A binder for this site on a bacterial putative pre-16S rRNA nuclease has to cover exposed hydrophobic side chains while accommodating the charged and polar groups among them. Burying a greasy surface is generally favorable, but burying a charge without a partner is costly, and here the two lie side by side. The structures and outcomes that follow are all computed predictions, and no affinity has been measured.

The target sequence is: MRYLGLDFGLKRIGLAKSDPSGLIAQFYKTIYVSRNQEKIFSELSTIVDAEKIEAIVIGLPYHMNGEKGEKGQMAESFGEKLKDYISIPVFYEDERLTTVSAERILIEGNMSRKKRRDKIDSLAATFILQKYLDRKKIKMCYNS

The starting design, a 63-residue helical minibinder, is: SLKEMLRKVLKYIRKAKKAKSREEKYYYISEAKTSIIKYYFLNDGDFPDSIYKFLIREIRRAQ

Predicted complex (target, then binder):
Amino acid sequence: MRYLGLDFGLKRIGLAKSDPSGLIAQFYKTIYVSRNQEKIFSELSTIVDAEKIEAIVIGLPYHMNGEKGEKGQMAESFGEKLKDYISIPVFYEDERLTTVSAERILIEGNMSRKKRRDKIDSLAATFILQKYLDRKKIKMCYNS
Amino acid sequence: SLKEMLRKVLKYIRKAKKAKSREEKYYYISEAKTSIIKYYFLNDGDFPDSIYKFLIREIRRAQ
């Protein structure tokens, strides 16, 4: 099953995709948010068809105390509305602690600040998706 | 470099195969995956397809 990971933002949406078996995530691209949300959903629907995506995972930002803040509510609302434009399931992943992994890679790579900004959302989406894939795999091992 | 990434990933795969607990195994598998993700990202997706598929297969076998 190929997954698409989504890091929702007000200005940019980061995308990642998995291998066909849903084992490892990789960065894909960043799309820019316009006032026309319907166009964004249409673009995502096109990506789902073109990349043969079978499920979407959307990161939910939580406060560290576990409460879903305004940003988390916006991400969830976006995901629920997206369901009107696609026929595949949408899942949510708590994105607490995923930013640390992305920042570590950027620092280790000595990537320029401008280049980091262009790619940071897609890298964040990668670790959101990878966290979901790993958690799903662990759950299957314990339940089998 | 590609060689350095490959050696690091294969080392973690070997450690995962020898792991004494599920937690230790998942730690080494996670480190192997992170090394692949890092290389893919830092090289802007320029990753030989055959090597990528090979590493995915080896990680799957080690889980």

The binder meets the target mainly through its second helix, with support from the third. Each round mutates the working design, the best binder so far, and only an improvement replaces it.

Round 1 puts tyrosine in place of Lys33, which lies against the target's Leu23 and Ile24, hydrogen-bonds to the Leu23 backbone and forms a salt bridge with Asp134. The variant is predicted to bind far worse, so lysine stays. No reliable bound arrangement emerges. Presumably a rigid, neutral ring cannot serve both polar partners as a flexible amine does.

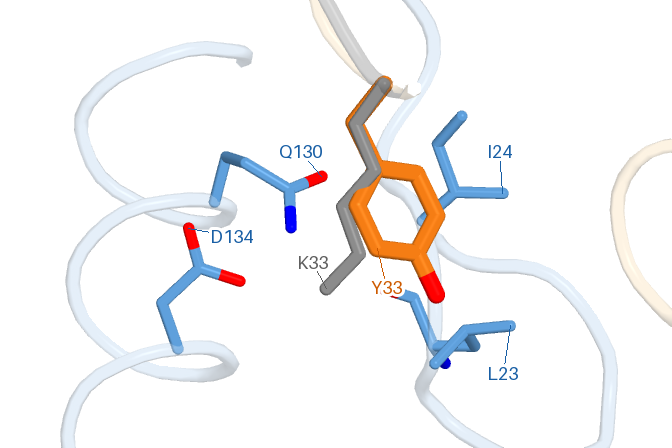
Tyrosine (orange) in place of binder Lys33 (gray), overlaid on the earlier design's pose, with target Leu23, Ile24, Gln130 and Asp134 in blue. Only one of the repeated predictions is pictured each time, with dashes for its possible hydrogen bonds; the text goes by what most predictions agree on, which may be fewer bonds.

Round 2 combines methionine in place of Lys38 with lysine in place of Ile56. The old lysine touches target Ile105 and pairs with Glu108, while the isoleucine rests on target Asp19 and Ile24. Together the mutations are predicted to boost binding, and both are kept. Met38 reaches target Ile105, Leu123 and Phe127, and binder Thr34 now meets Phe127 too. Lys56 adds contact with target Leu23 and a salt bridge to Asp19. Either the hydrophobic packing or the new charge pair could account for the gain.

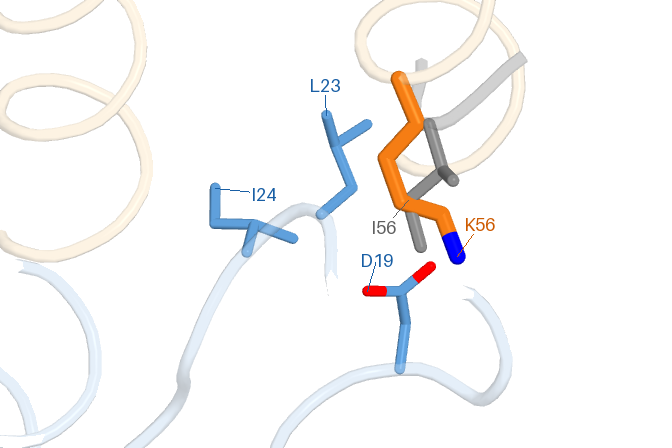
Lysine in place of binder Ile56, beside target Asp19, Leu23 and Ile24.

Round 3 tries arginine in place of Glu23, a hydrogen-bond partner of target Tyr142. The mutation is predicted to be harmless but brings no gain, and it is left behind. Arginine finds no lasting contact, which suggests that the hydrogen bond contributes little.

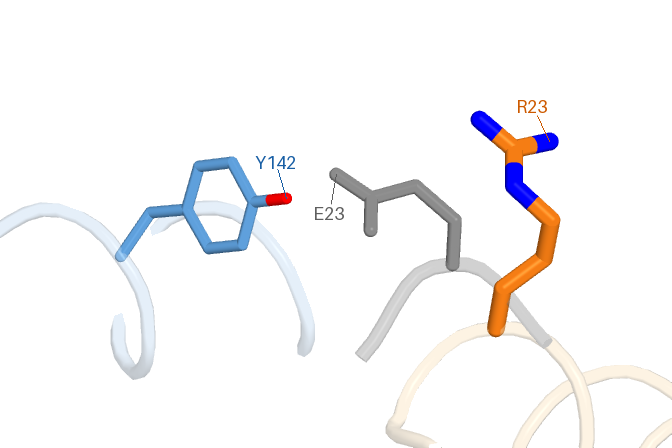
Arginine in place of binder Glu23, with target Tyr142.

Round 4 introduces aspartate in place of Glu23, glutamate in place of Met38, alanine in place of Tyr52 and arginine in place of Lys56. On the target, the old residues respectively contact Tyr142, the patch around Leu123, Gln26, and Asp19 with Leu23 and Ile24. This design is expected to be a much weaker binder and is discarded. It cannot be placed on the target with confidence. A carboxylate facing a hydrophobic patch and the loss of the Tyr52 ring are plausible causes, though neither is isolated.

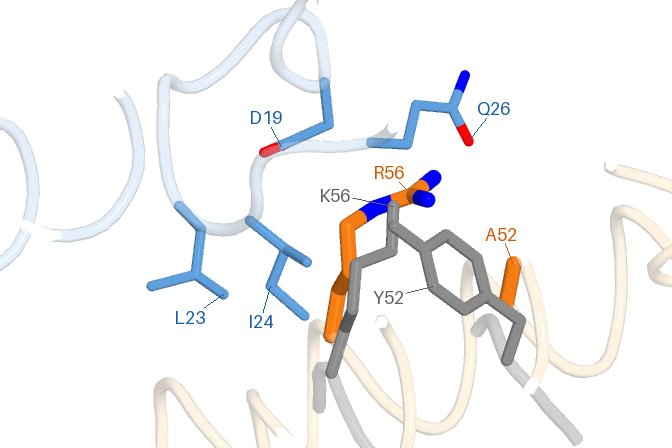
Arginine in place of binder Lys56 and alanine in place of Tyr52, with target Asp19, Leu23, Ile24 and Gln26.

Round 5 tests phenylalanine in place of Tyr26, which sits against target Ile138 and Cys141. Predicted binding is about the same, and the working design retains tyrosine. Phenylalanine touches only Ile138, and binder Arg22 loses contact with target Tyr142. The hydroxyl appears dispensable here.

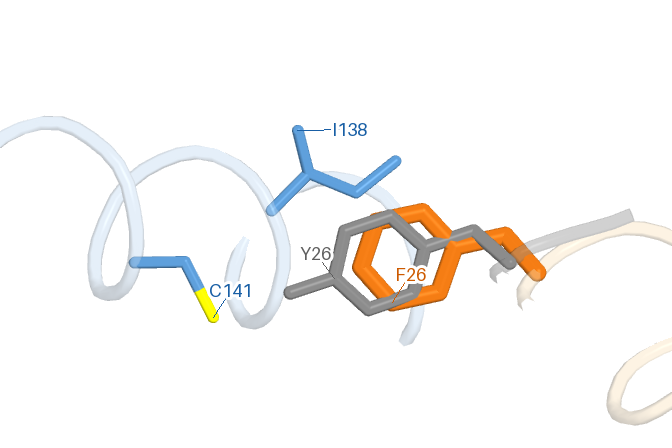
Phenylalanine in place of binder Tyr26, near target Ile138 and Cys141.

Round 6 has leucine in place of Tyr40, whose ring lies across target Gln26 and Phe27. This is predicted to diminish binding and is dropped. Leucine reaches only Gln26. Binder Lys33 and Ile37 also lose target Ile24, and binder Met38 loses target Leu123, so a longer side chain at position 40 may help seat the whole helix.

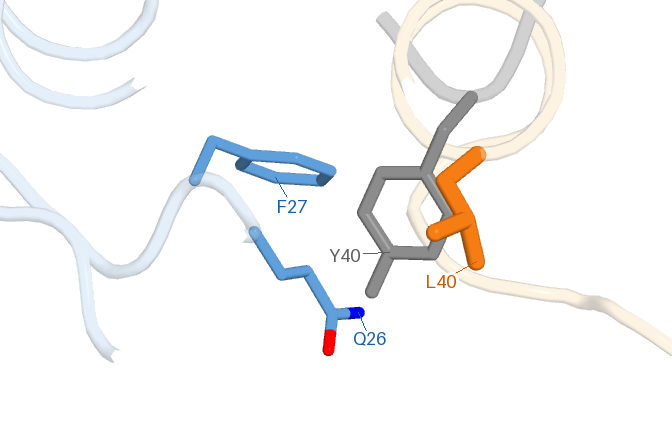
Leucine in place of binder Tyr40, with target Gln26 and Phe27.

Round 7 puts isoleucine in place of Arg22, which leans on target Tyr142. The result is expected to be a stronger binder and becomes the working design. Isoleucine keeps that contact, while binder Tyr26 gains target Lys137 and binder Tyr40 gains a hydrogen bond to target Gln26. A compact nonpolar group may settle against the aromatic ring more easily than a long, charged one.

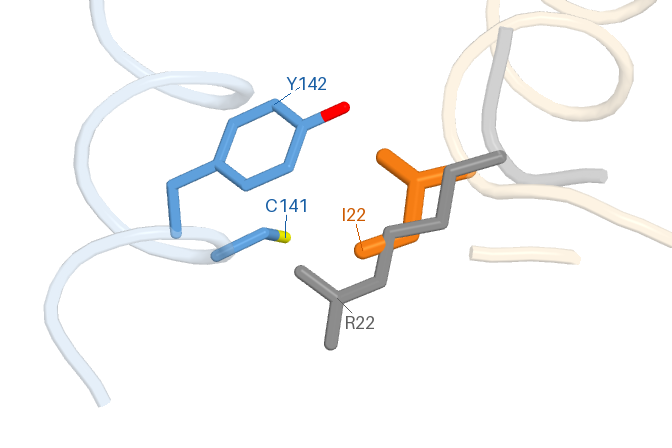
Isoleucine in place of binder Arg22, beside target Cys141 and Tyr142.

Round 8 returns to phenylalanine in place of Tyr26, which now touches target Lys137, Ile138 and Cys141. This time the mutation is predicted to be helpful, and it is carried forward. The ring keeps the same partners, so the contacts do not explain the gain. The background differs from round 5 only by binder Ile22, one helical turn away, which suggests that the two positions are coupled.

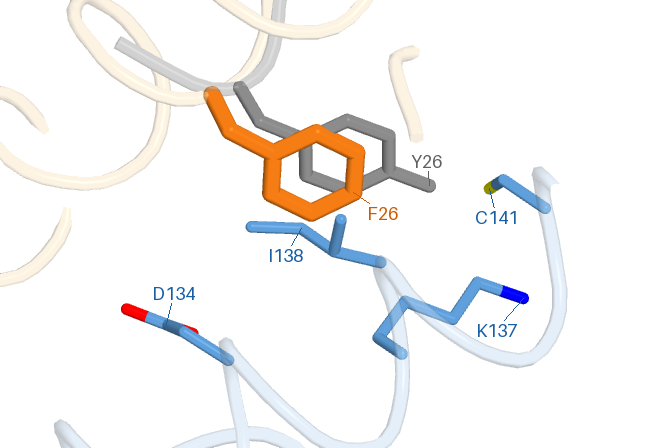
Phenylalanine in place of binder Tyr26, with target Asp134, Lys137, Ile138 and Cys141.

Round 9 pairs methionine in place of Ile22, next to target Tyr142, with glycine in place of Asp44, a loop residue salt-bridged to target Lys119. The pair is predicted to be harmful and is set aside. Methionine touches target Cys141 and Tyr142, but glycine makes no stable contact, and binder Tyr40 loses its hydrogen bond to target Gln26. The missing salt bridge or a looser loop could be responsible, although this round cannot separate the mutations.

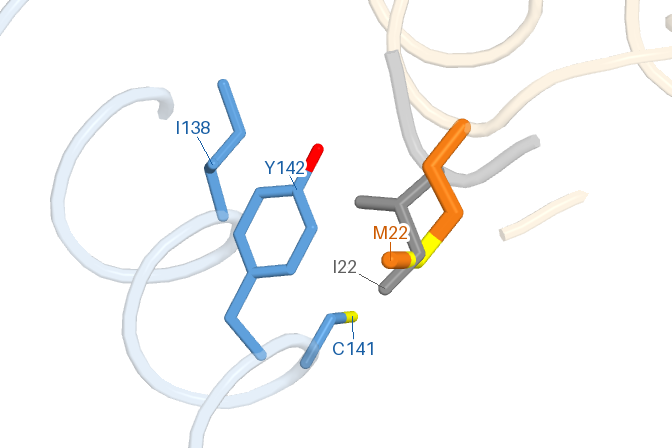
Methionine in place of binder Ile22, near target Ile138, Cys141 and Tyr142.

Round 10 brings tyrosine in place of Lys33, glutamine in place of Asp44, arginine in place of Tyr52 and methionine in place of Lys56. The first three original residues make polar links to the target's Leu23 backbone, Asp134, Lys119 and Gln26, and the fourth lies along Asp19, Leu23 and Ile24. The combination is predicted to diminish binding sharply, and none of it is kept. There is no trustworthy model of the complex. Tyr33 had a similar effect alone, so it may be sufficient, and we learn little about the others.

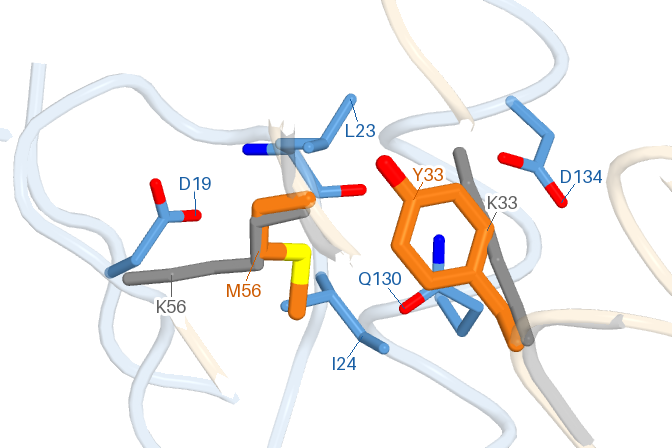
Tyrosine in place of binder Lys33 and methionine in place of Lys56, overlaid on the earlier pose, with target Asp19, Leu23, Ile24 and Asp134.

Round 11 uses methionine in place of Tyr52, which hydrogen-bonds to target Gln26, and asparagine in place of Lys56, which touches target Asp19, Leu23 and Ile24. The variant is predicted to bind worse, so the working design stands. Methionine only grazes Gln26, asparagine retains just Leu23, and binder Tyr40 again loses its hydrogen bond. Thinner contact from the third helix is the likely cost.

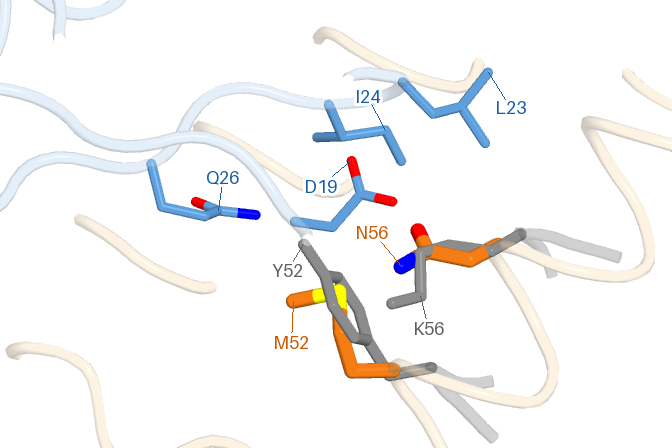
Asparagine in place of binder Lys56 and methionine in place of Tyr52, with target Asp19, Leu23, Ile24 and Gln26.

Round 12 introduces glycine in place of Ser1, arginine in place of Lys25, glutamate in place of Ser35 and arginine in place of Tyr40. Of the old residues, only the tyrosine steadily engages the target, at Gln26 and Phe27. This design is predicted to bind better, and all four mutations are adopted. Glu35 forms a salt bridge with target Arg104, and Arg40 preserves the tyrosine's packing and hydrogen bond. Arg25 merely brushes target Cys141, and Gly1 has no steady partner. Binder Lys56 regains a salt bridge to target Asp19, while binder Tyr52 loses its hydrogen bond to target Gln26. The charge pairs are an attractive explanation, but the credit belongs to the set.

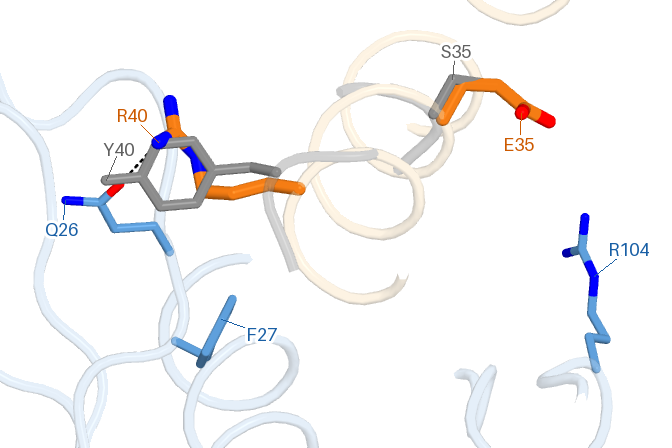
Arginine in place of binder Tyr40 and glutamate in place of Ser35, with target Gln26, Phe27 and Arg104.

Round 13 tries threonine in place of Ile37, which nestles among target Ile24, Thr126, Phe127 and Gln130. A weaker binder is expected, and isoleucine stays. Threonine holds only Phe127. Elsewhere binder Lys56 loses packing against target Asp19, while binder Arg60 picks up target Leu23. The smaller, more polar side chain probably leaves this central space underfilled.

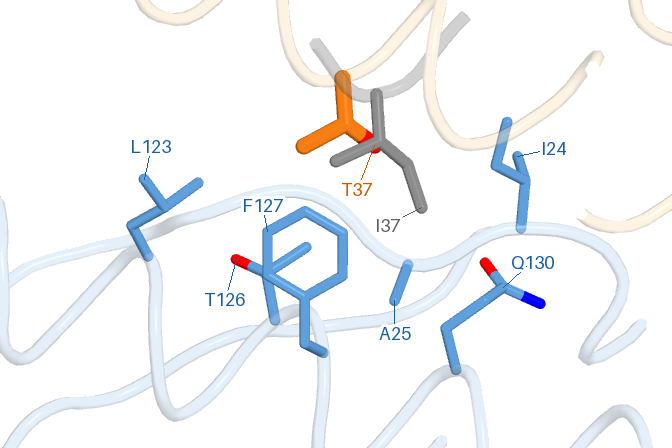
Threonine in place of binder Ile37, among target Ile24, Thr126, Phe127 and Gln130.

Round 14 combines arginine in place of Lys11, which has no stable target contact, with lysine in place of Met38, which covers target Ile105, Leu123 and Phe127. Predicted binding hardly changes, and neither mutation is retained. Arg11 stays out of the interface, and Lys38 keeps target Ile105 while trading the other contacts for a salt bridge to Glu108. Binder Lys33 and Phe41 gain packing against target Leu23 and Leu106, respectively. The apparently even trade hints that Lys56 mattered more in round 2, although the background has since changed.

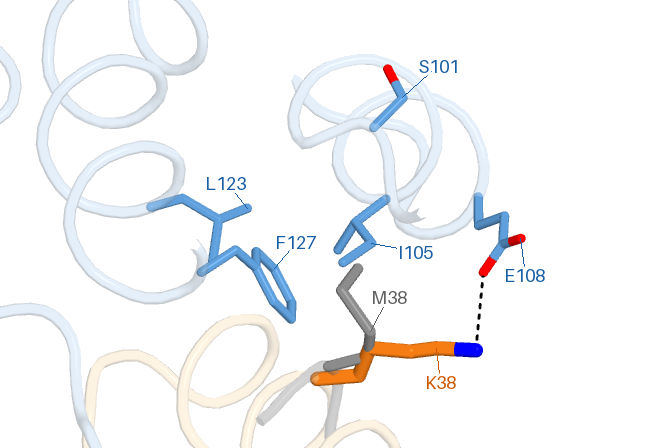
Lysine in place of binder Met38, with target Ile105, Glu108, Leu123 and Phe127.

Round 15 puts aspartate in place of Gln63, the terminal residue resting on target Lys137. The mutation is predicted to be harmful and is dropped. Despite its complementary charge, aspartate scarcely reaches that lysine, and added packing between binder Lys33 and target Leu23 does not compensate. The side chain may simply be too short.

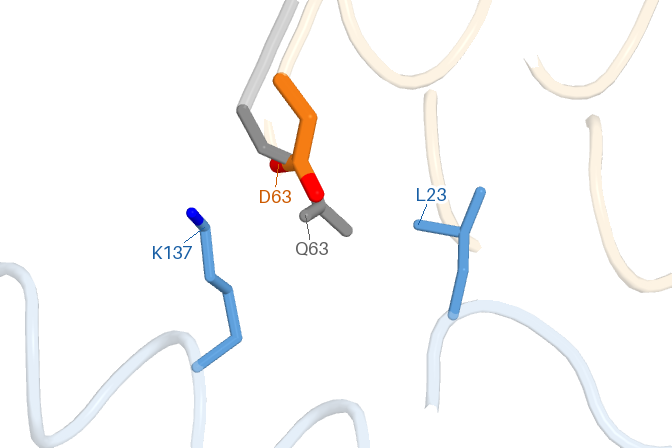
Aspartate in place of binder Gln63, with target Leu23 and Lys137.

Round 16 tests valine in place of Ile22, which contacts target Cys141 and Tyr142. The variant is expected to bind about equally well, so isoleucine remains. Valine keeps both partners, suggesting that the extra carbon is not needed.

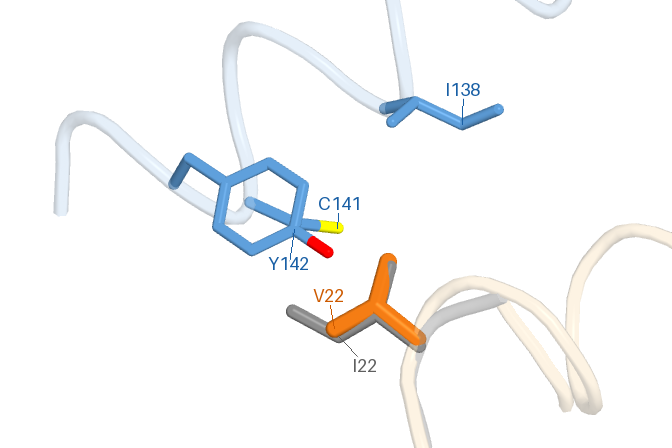
Valine in place of binder Ile22, near target Ile138, Cys141 and Tyr142.

Round 17 has leucine in place of Glu23, which is still hydrogen-bonded to target Tyr142. The predicted effect is neutral, leaving the working design unchanged. The leucine just skims target Ile138 and Tyr142, and binder Leu42 gains contact with target Glu108. As with arginine, losing the hydrogen bond seems to cost little.

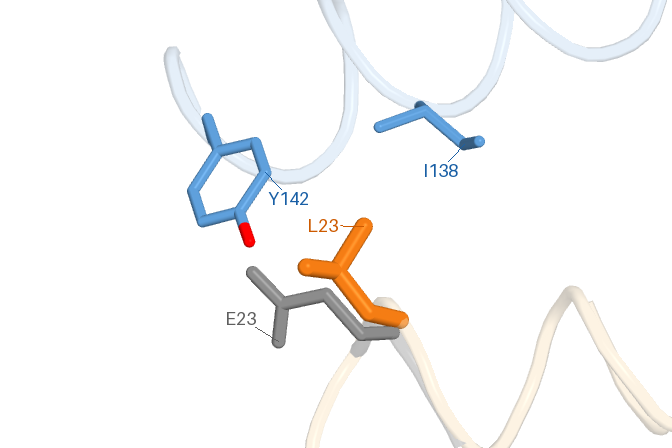
Leucine in place of binder Glu23, with target Ile138 and Tyr142.

Round 18 tries methionine in place of Ile22 on its own, at the contact with target Cys141 and Tyr142. It is predicted to be harmless, with no advantage, and is not adopted. Methionine maintains both contacts, and binder Lys33 gains packing against target Leu23. This points toward Gly44 as the liability in round 9, though that was an earlier background.

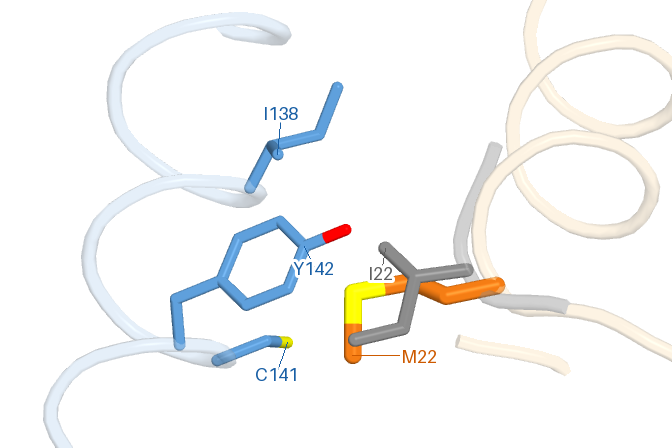
Methionine in place of binder Ile22, beside target Ile138, Cys141 and Tyr142.

The best design overall is the one from round 12, which is expected to be a far stronger binder than the start and has a confidently modelled interface. It carries Gly1, Ile22, Arg25, Phe26, Glu35, Met38, Arg40 and Lys56.

Its sequence is: GLKEMLRKVLKYIRKAKKAKSIEERFYYISEAKTEIIMYRFLNDGDFPDSIYKFLKREIRRAQ

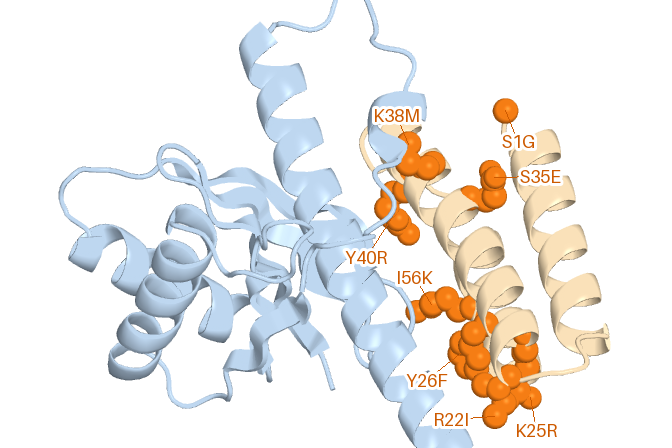
The final complex, with the target pale blue, the binder pale orange and the side chains that differ from the start shown as orange spheres.

The predictions favor a binder whose second helix presents Lys33 to the target's Leu23 backbone and Asp134, and fills the space between target Ile24 and Phe127 with Ile37. Binder position 40 suits a long side chain that can span target Gln26 and Phe27 and offer a hydrogen bond, as tyrosine and arginine do. Binder Phe41 also lies in the interface, though it was never varied. Near target Tyr142, the preference is for a nonpolar binder residue at 22, where isoleucine, valine and methionine are comparable, and for Phe26 once Ile22 is present. Binder position 23 is permissive, and position 38 accepts either methionine's packing or lysine's salt bridge.

Around this core, the favored designs pair binder Lys56 with target Asp19 and binder Glu35 with target Arg104, though each arrived with other mutations. The predictions argue against tyrosine at binder position 33, threonine at 37, leucine at 40 and aspartate at 63. Less directly, they discourage glutamate at 38, glycine at 44 and replacing Tyr52 and Lys56 together.